The target is a MOSC domain-containing protein from Campylobacterota.

Target sequence: MSIKARVLSLFISVNDENKRVQKEKLELDVNGVVDDKFYAKNPNRLILITSTDAYSMAKDSGIELEYGSLGENILIDNNINDLTIGSQFKIGDLVFEITQNCTLCKGLSNIDPKLPDILKYDRGIFAKAVGNGLVKTDDSVII

Starting minibinder sequence: QPLSAFSPAEQERGRAMFREYVKVNRTNRAGGRRIERRLRRMLGDEAYHDIYAEFEAAMEDEP

A model of the two together, with the target as the first chain:
């Protein structure tokens, strides 16, 4: 097992405007992120994980985004997009399973009309937690 | 060319291909990439982005 990334930032969405709230830790269970608007909503889209690569690609195209604005719950400093659906990995002591790729994300065109094209392969991935636990800033992503 | 410049049949075919792209890409990035590339060759980037915006606007409230 090797450390592939570290958790940089953690977020939840609240209210109808999908307000982004940064957290120092997330409580997770098999239904997703506790207190997140999307908790228990769609079993294949419970936890969105995005890497800094998405933000770097936007910046390379002249689009500066604050972390959290791509809708991620967990921002990591190295991407894990080469993992296949059903693959398992750990963040801290909690096991996760990849459930689907993030292909269509609401609101990207509103930020910038070029953004959907820029991020078409690097928007992120969805995962589910296998069990209950915490994820904290600076936790290691272990594969 | 914008999507509106294509015939109704071409517009519907483009939407069907985009729907397939989204479905396939959920679990198969290479397959999804092939469909998306084919769709862009058929309609061009402008019409592709028109379809993308249409589907994005119709999304339920999801991450």
């Amino acid at each position: 097992m090797s450390i592939k990334a570290r958790v940089l930032s953690l977020f939840i969405s609240v209210n109808d405007e999908n307000k982004r709230v940064q957290k120092e830790k997330l409580e997770l269970d098999v239904n997703g992120v506790v207190d997140d608007k999307f908790y228990a909503k769609n079993p294949n889209r419970l936890i969105l994980i995005t890497s800094t690569d998405a933000y770097s690609m936007a910046k390379d195209s002249g689009i500066e985004l604050e972390y959290g604005s791509l809708g991620e719950n967990i921002l990591i400093d190295n991407n894990i997009n080469d993992l296949t659906i059903g693959s398992q990995f750990k963040i801290g002591d909690l096991v996760f399973e990849i459930t689907q790729n993030c292909t269509l994300c609401k609101g990207l065109s509103n930020i910038d009309p070029k953004l959907p094209d820029i991020l078409k392969y690097d928007r992120g991935i969805f995962a589910k937690a296998v069990g209950n636990g915490l994820v904290k800033t600076d936790d290691s992503v272990i594969i | 060319q914008p999507l509106s410049a294509f015939s109704p049949a071409e517009q519907e075919r483009g939407r069907a291909m985009f729907r397939e792209y989204v479905k396939v890409n959920r679990t198969n990035r290479a397959g999804g990439r092939r469909i998306e590339r084919r769709l862009r060759r058929m309609l061009g980037d402008e019409a592709y982005h028109d379809i993308y915006a249409e589907f994005e606007a119709a999304m339920e409230d999801e991450p």

All structures and effects on binding here are computed estimates, untested by experiment.

Does R40A make the starting design, our first reference, a weaker binder in the prediction?

Result: No, predicted binding is about unchanged. Arg40, in the binder's second helix, forms a salt bridge with the target's Asp117 but also lies near the like charge of its Lys120. Alanine gives up both. The attraction and repulsion may roughly cancel, so a salt bridge has to be judged together with its neighbors. The reference keeps Arg40.

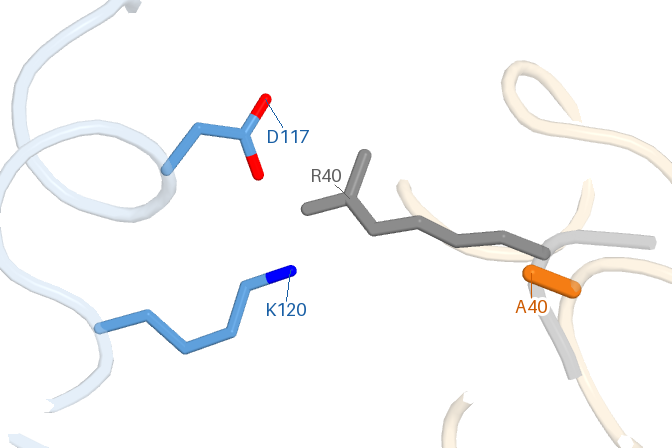
R40A beside target Asp117 and Lys120, with the old side chain in gray, the new one in orange and target residues in blue. The close-ups each come from a single predicted structure, whose polar contacts are dashed; the discussion ignores those that don't recur across predictions.

Tell me whether R29E/R33E/R40Y leaves predicted binding better or worse than the reference.

Result: Worse. All three swaps fall in the second helix. In the reference, binder Arg29 hydrogen-bonds to the target's Asn101 and the backbone of its Tyr121, Arg33 rests against that tyrosine, and Arg40 pairs with target Asp117. The new design cannot be placed reliably on the target, so its contacts are unknown. Reversing two charges may disrupt this face of the helix, but no single swap can be blamed, and none is kept.

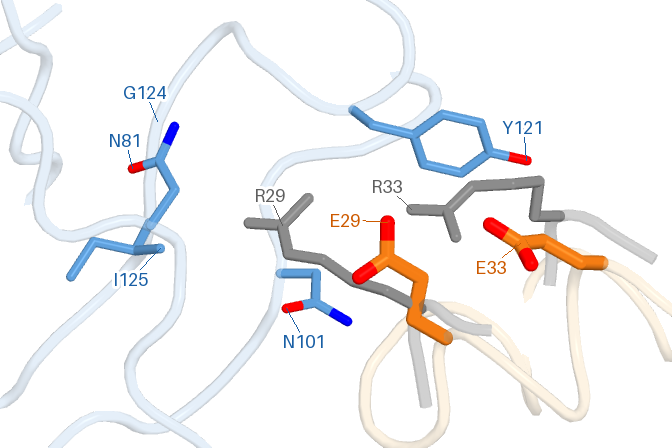
R29E and R33E, with target Asn81, Asn101, Tyr121, Gly124 and Ile125.

Is the R26Y design expected to lose or gain affinity relative to the reference?

Result: It gains predicted affinity. Arg26, in the binder's first helix, lies against target Gln100 and uses its backbone to hydrogen-bond with Asn101. Tyrosine preserves these contacts and also reaches target Thr103, while the backbones of binder Glu56 and Ala57 pick up bonds to target Lys106. The flat ring plausibly covers this patch better than a flexible, charged chain does. This design becomes the reference.

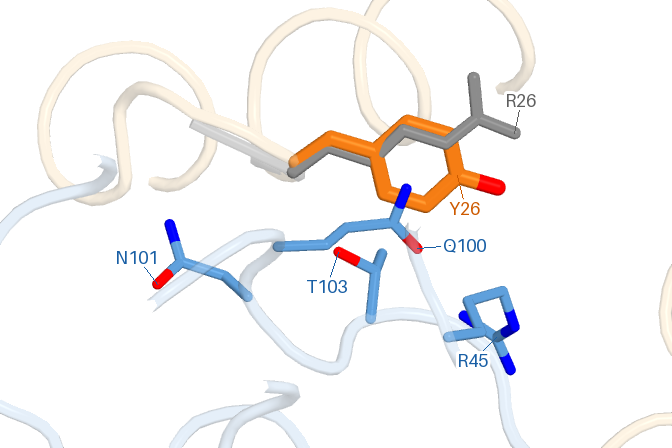
R26Y, with target Arg45, Gln100, Asn101 and Thr103.

Does R29V/M59I/P63A weaken the binder's modeled hold on the target?

Result: Yes, it is predicted to be weaker. In the reference, binder Arg29 hydrogen-bonds to target Asn81, Asn101 and Tyr121. In the binder's tail, Met59 lies against target Leu104 and Lys106, and Pro63 against Phe38 and Phe126. No dependable bound structure emerges after the swaps. Valine cannot make arginine's side-chain bonds, isoleucine branches where methionine is slender, and alanine lacks proline's ring, so any of them could contribute. All three are dropped.

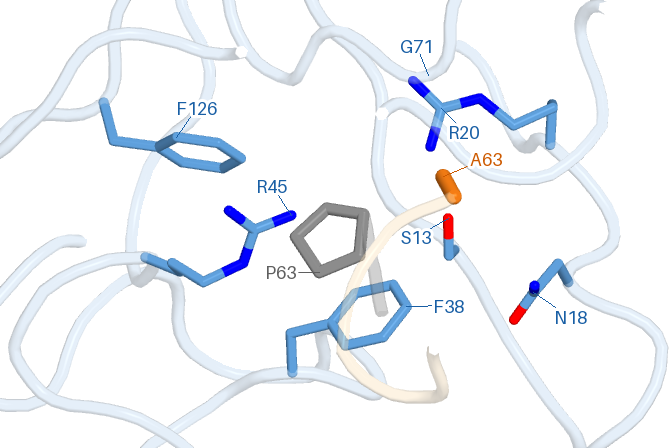
P63A, with nearby target residues including Phe38, Arg45 and Phe126.

Tell me whether N25D should leave the design binding better or worse than the reference.

Result: Better, by prediction. At this first-helix position, aspartate does what asparagine does: its backbone bonds to target Asn101, and it both touches and hydrogen-bonds to Thr103. Elsewhere, binder Glu56 settles against target Lys106, while Arg29 loses its bonds to Asn81 and Asn101. A negative charge may suit a site rich in lysine and arginine, but the contacts do not clearly explain the gain. Asp25 joins Tyr26 in the reference.

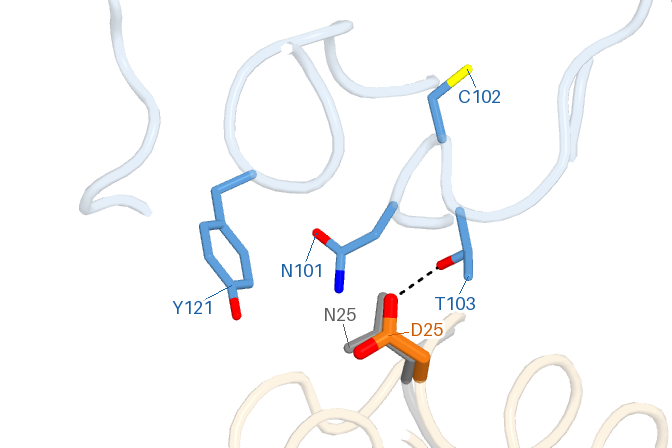
N25D, with target Asn101, Cys102 and Thr103.

Could you tell me whether the H49I design loses or gains predicted affinity?

Result: It gains affinity in the model. His49, in the binder's third helix, touches target Asp117 and hydrogen-bonds to it. Isoleucine forfeits the bond, stays against Asp117 and adds contact with target Pro113. Binder Tyr52 also gains a bond to the backbone of target Cys105, though Glu36 loses its salt bridge to Lys120. Nonpolar contact with the proline ring may be worth more than a polar bond that competes with water. Ile49 is carried forward.

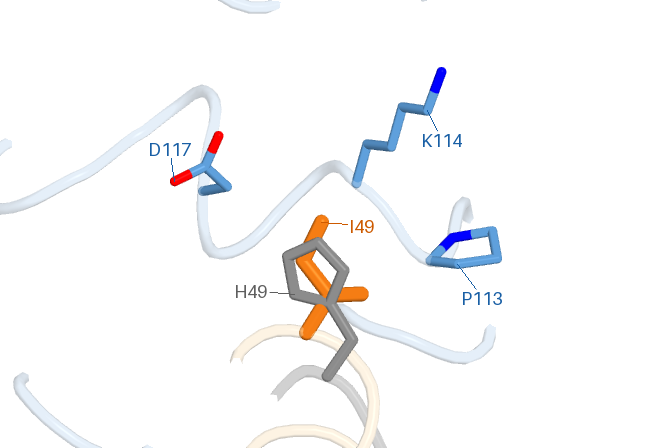
H49I, with target Pro113, Lys114 and Asp117.

Does A53V make this a weaker binder in the model?

Result: Yes, predicted binding is far weaker. Ala53, in the third helix, only grazes target Ser109, and with valine the binder finds no convincing placement. There may be too little room for a branched side chain, and valine also favors helices less than alanine does. The reference keeps Ala53.

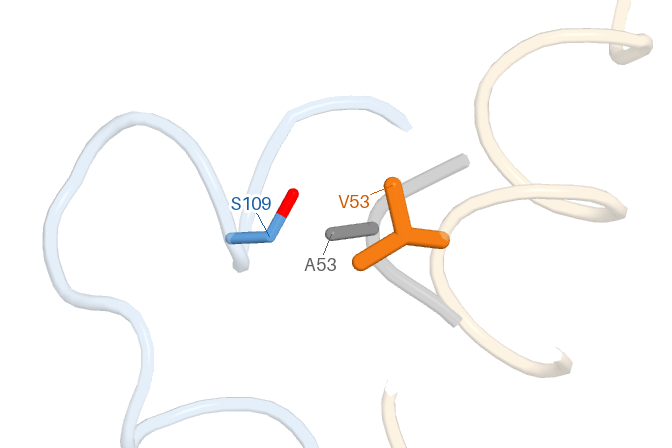
A53V, with target Ser109.

Tell me whether I35M leaves computed binding better or worse than the reference.

Result: Neither; computed binding looks about equal. Position 35 of the binder's second helix makes no lasting contact with the target as either isoleucine or methionine. Trading one nonpolar side chain for another probably changes little that the target encounters. Ile35 stays.

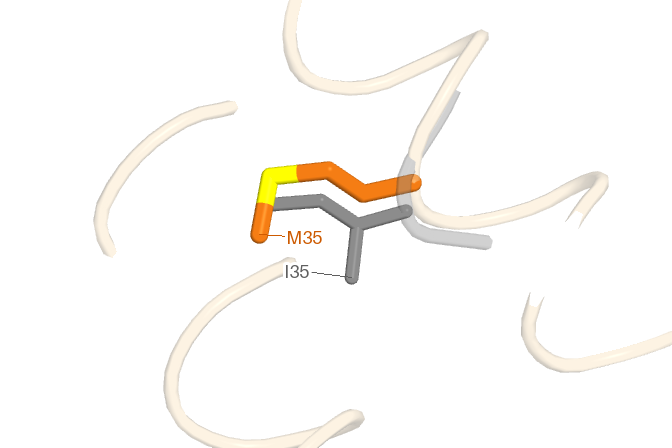
I35M, with no target residue close enough to be drawn.

Would you expect the A57K design to lose or gain affinity relative to the reference?

Result: It loses a great deal of predicted affinity. Ala57, in the binder's third helix, sits just within reach of target Lys106. The lysine design has no trustworthy bound structure, so the reason must be inferred: a long, positive side chain could repel Lys106 or crowd the loop that binder Glu56 holds. The swap is discarded.

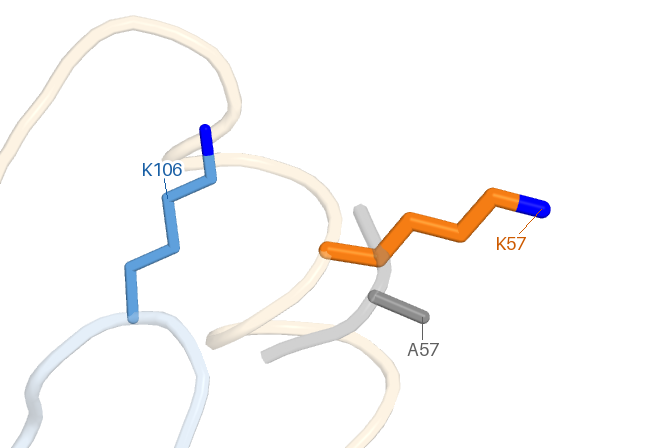
A57K, with target Lys106.

Does Y21S weaken predicted binding to the target?

Result: Yes, it is modeled as far weaker. The ring of Tyr21, in the binder's first helix, rests on target Thr103, whereas serine leaves that contact and merely brushes Lys120. The third helix is affected too, as Ile49 parts from target Pro113 and Tyr52 loses its bond to Cys105. New contacts, such as binder Val22 against Thr103, do not compensate. The large ring probably helps seat the binder as a whole, and Tyr21 is retained.

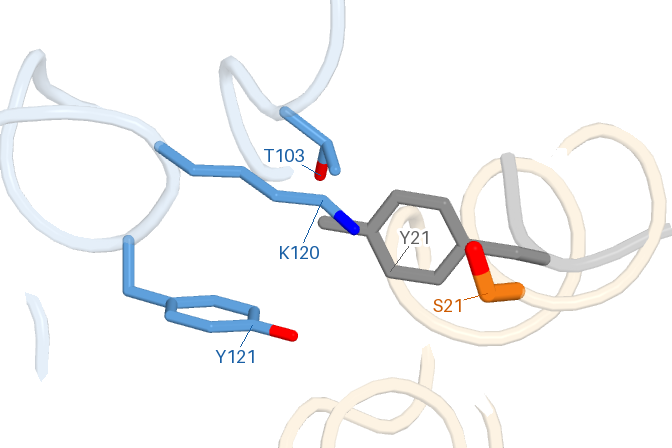
Y21S, with target Thr103, Lys120 and Tyr121.

Tell me whether Y52F leaves modeled binding better or worse than the reference.

Result: Neither; the two are predicted to bind about equally. Tyr52, in the binder's third helix, hydrogen-bonds to the backbone of target Thr103 and Cys105 and nestles against Leu104 and Pro116. Phenylalanine lacks the hydroxyl and loses those bonds, but keeps the packing and extends it to Asp117 and Lys120. Binder Glu36 also regains its salt bridge to Lys120. Either the ring does most of the work or the new contacts offset the loss. Tyr52 stays.

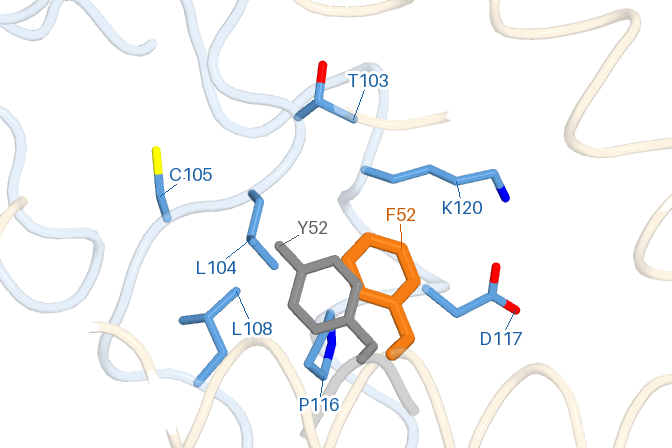
Y52F, with target residues including Thr103, Leu104, Cys105 and Pro116.

Does the T27V design lose or gain computed affinity?

Result: Neither gain nor loss is predicted. Thr27, in the binder's first helix, leans on target Ile85. Valine has nearly the same shape, with a methyl in place of the hydroxyl, and makes only glancing contact with Ile85 and Asn101. The hydroxyl seems to matter little, and the reference is unchanged.

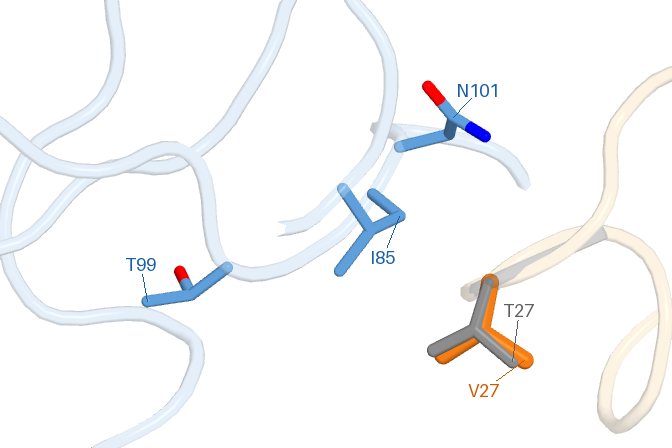
T27V, with target Ile85, Thr99 and Asn101.

Does T27V/R33M/A58Q make the design a weaker binder in the prediction?

Result: No, it is predicted to be a stronger one. Binder Val27 skims target Ile85, Thr99 and Asn101, Met33 takes over arginine's place against target Tyr121, and position 58 in the third helix still has no stable contact. New hydrogen bonds link binder Tyr21 and Tyr48 to target Arg123, and Arg29 to the backbone of Tyr121. Methionine suits an aromatic neighbor and removes a positive charge near a basic surface, which makes it a plausible contributor. Still, only T27V has been tried alone, to no clear effect, so the credit belongs to the set. All three enter the reference.

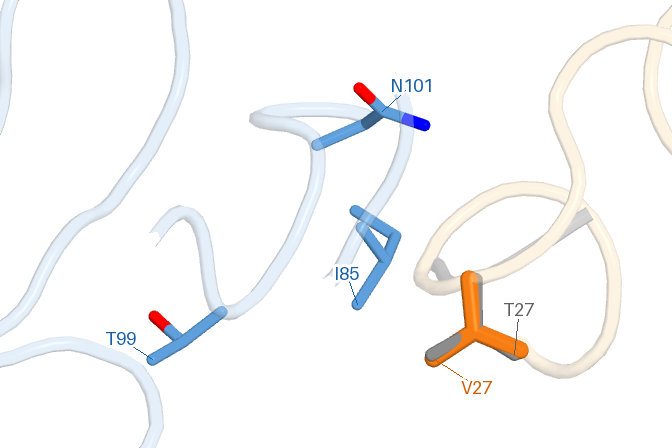
T27V from the combined design, with target Ile85, Thr99 and Asn101.

Tell me whether A53V, made in this new reference, leaves predicted binding better or worse.

Result: Worse. This time the complex can be modeled, and valine, like alanine, makes only faint contact with target Ser109. The losses appear elsewhere, including binder Tyr26 against target Leu104 and the bond from binder Tyr21 to Arg123. The extra bulk or poorer helix preference may subtly shift the binder, though the local contacts do not show how. Ala53 remains.

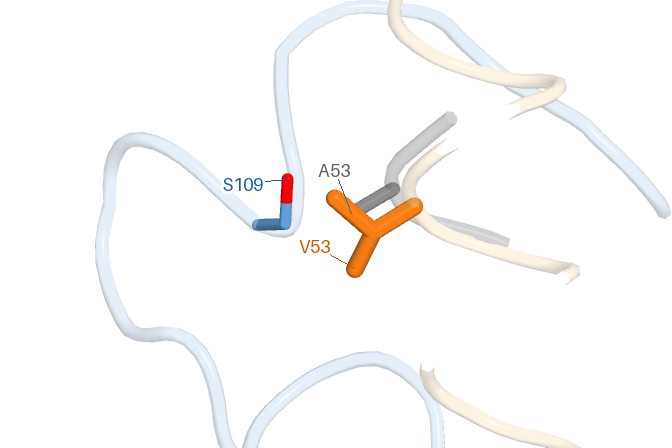
A53V in the updated reference, with target Ser109.

Can you tell me whether the A5D design is expected to lose or gain affinity?

Result: Neither, according to the model. Position 5 lies in a loop near the binder's N terminus, where neither alanine nor aspartate engages the target. An added negative charge seems to bring nothing at this spot, and Ala5 is kept.

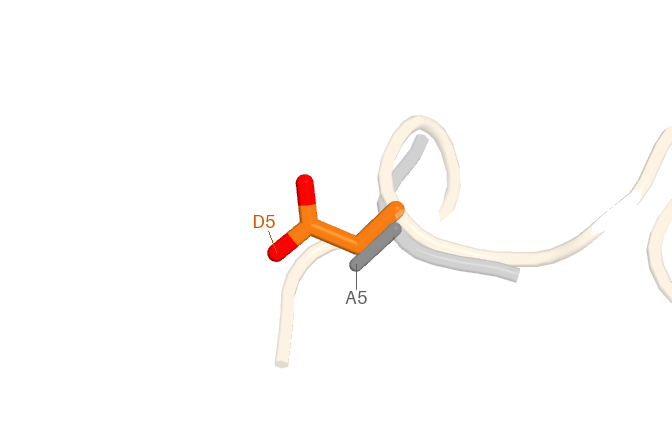
A5D, with no target residue near enough to be shown.

Does R40S weaken the design's computed binding?

Result: No, computed binding is about the same. Serine removes both the salt bridge to target Asp117 and the repulsion from Lys120. Meanwhile, binder Glu36 pairs with Lys120, and binder Tyr48 comes against Asp117. As with alanine earlier, the result suggests that Arg40 offers little net benefit. The swap is not adopted.

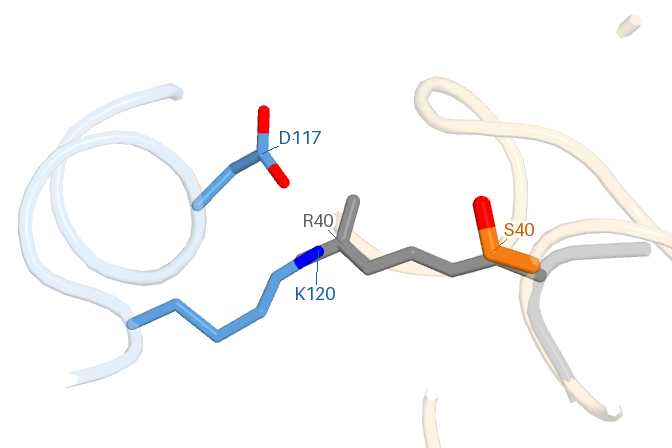
R40S, with target Asp117 and Lys120.

Tell me whether V24T leaves expected binding better or worse than the reference.

Result: Neither; predicted binding looks about equal. Neither valine nor threonine at this first-helix position stays in contact with the target. The bonds from binder Tyr21 and Tyr48 to target Arg123 disappear at no evident cost, which suggests they are dispensable. Val24 stays.

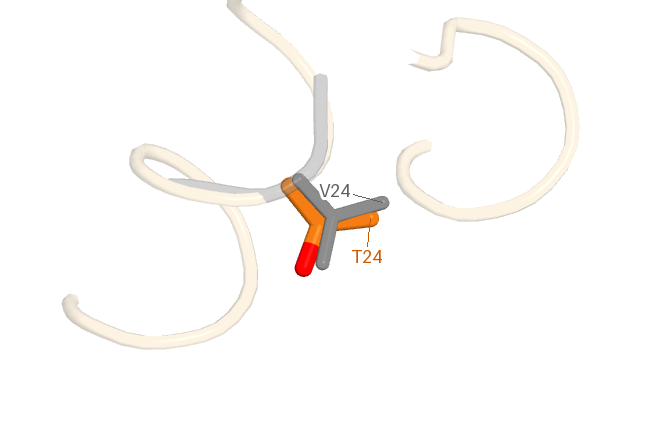
V24T, with no target residue close enough to appear.

The best design overall carries N25D/R26Y/T27V/R33M/H49I/A58Q. It is predicted to bind far better than the starting design, and its interface is modeled with confidence.

Final sequence: QPLSAFSPAEQERGRAMFREYVKVDYVNRAGGMRIERRLRRMLGDEAYIDIYAEFEAQMEDEP

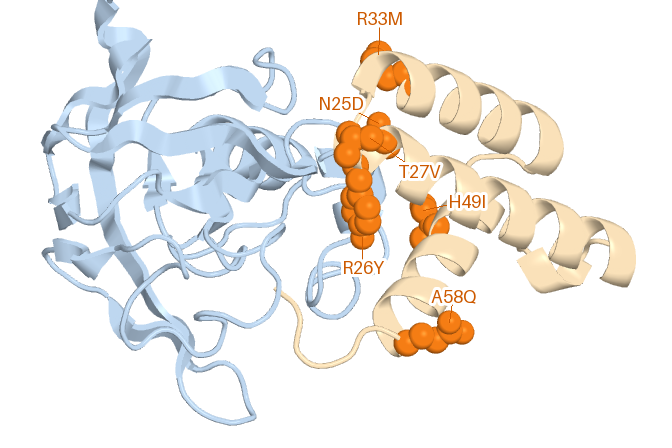
The whole final complex, with the target in pale blue, the binder in pale orange and side chains that differ from the start as orange spheres.

What, then, does this target want from a binder? The predictions favor aromatic side chains around its Gln100 to Leu104 stretch: tyrosine at binder positions 21 and 26, and either tyrosine or phenylalanine at 52. They also favor aspartate at 25, bonded to target Thr103, and nonpolar isoleucine at 49, against target Pro113. Methionine at 33, on target Tyr121, is favored as part of a set with Val27 and Gln58.

In the model, binder Glu56 grips the target's Lys106 to Ser109 loop. The binder's tail adds salt bridges from Asp61 and Glu62 to target Lys37 and Arg45, along with nonpolar contacts from Met59 and Pro63. None of these is swapped alone, so their importance is inferred mainly from the structure.

The predictions argue against shrinking binder Tyr21 to serine, replacing Ala53 with valine, or putting lysine at 57 beside target Lys106; small side chains look safest at those last two positions, despite their scant contact. Both combinations that remove Arg29 also fare worse, though its own share is unresolved. Positions 5, 24, 35 and 40 tolerate the single swaps tried, with no predicted gain.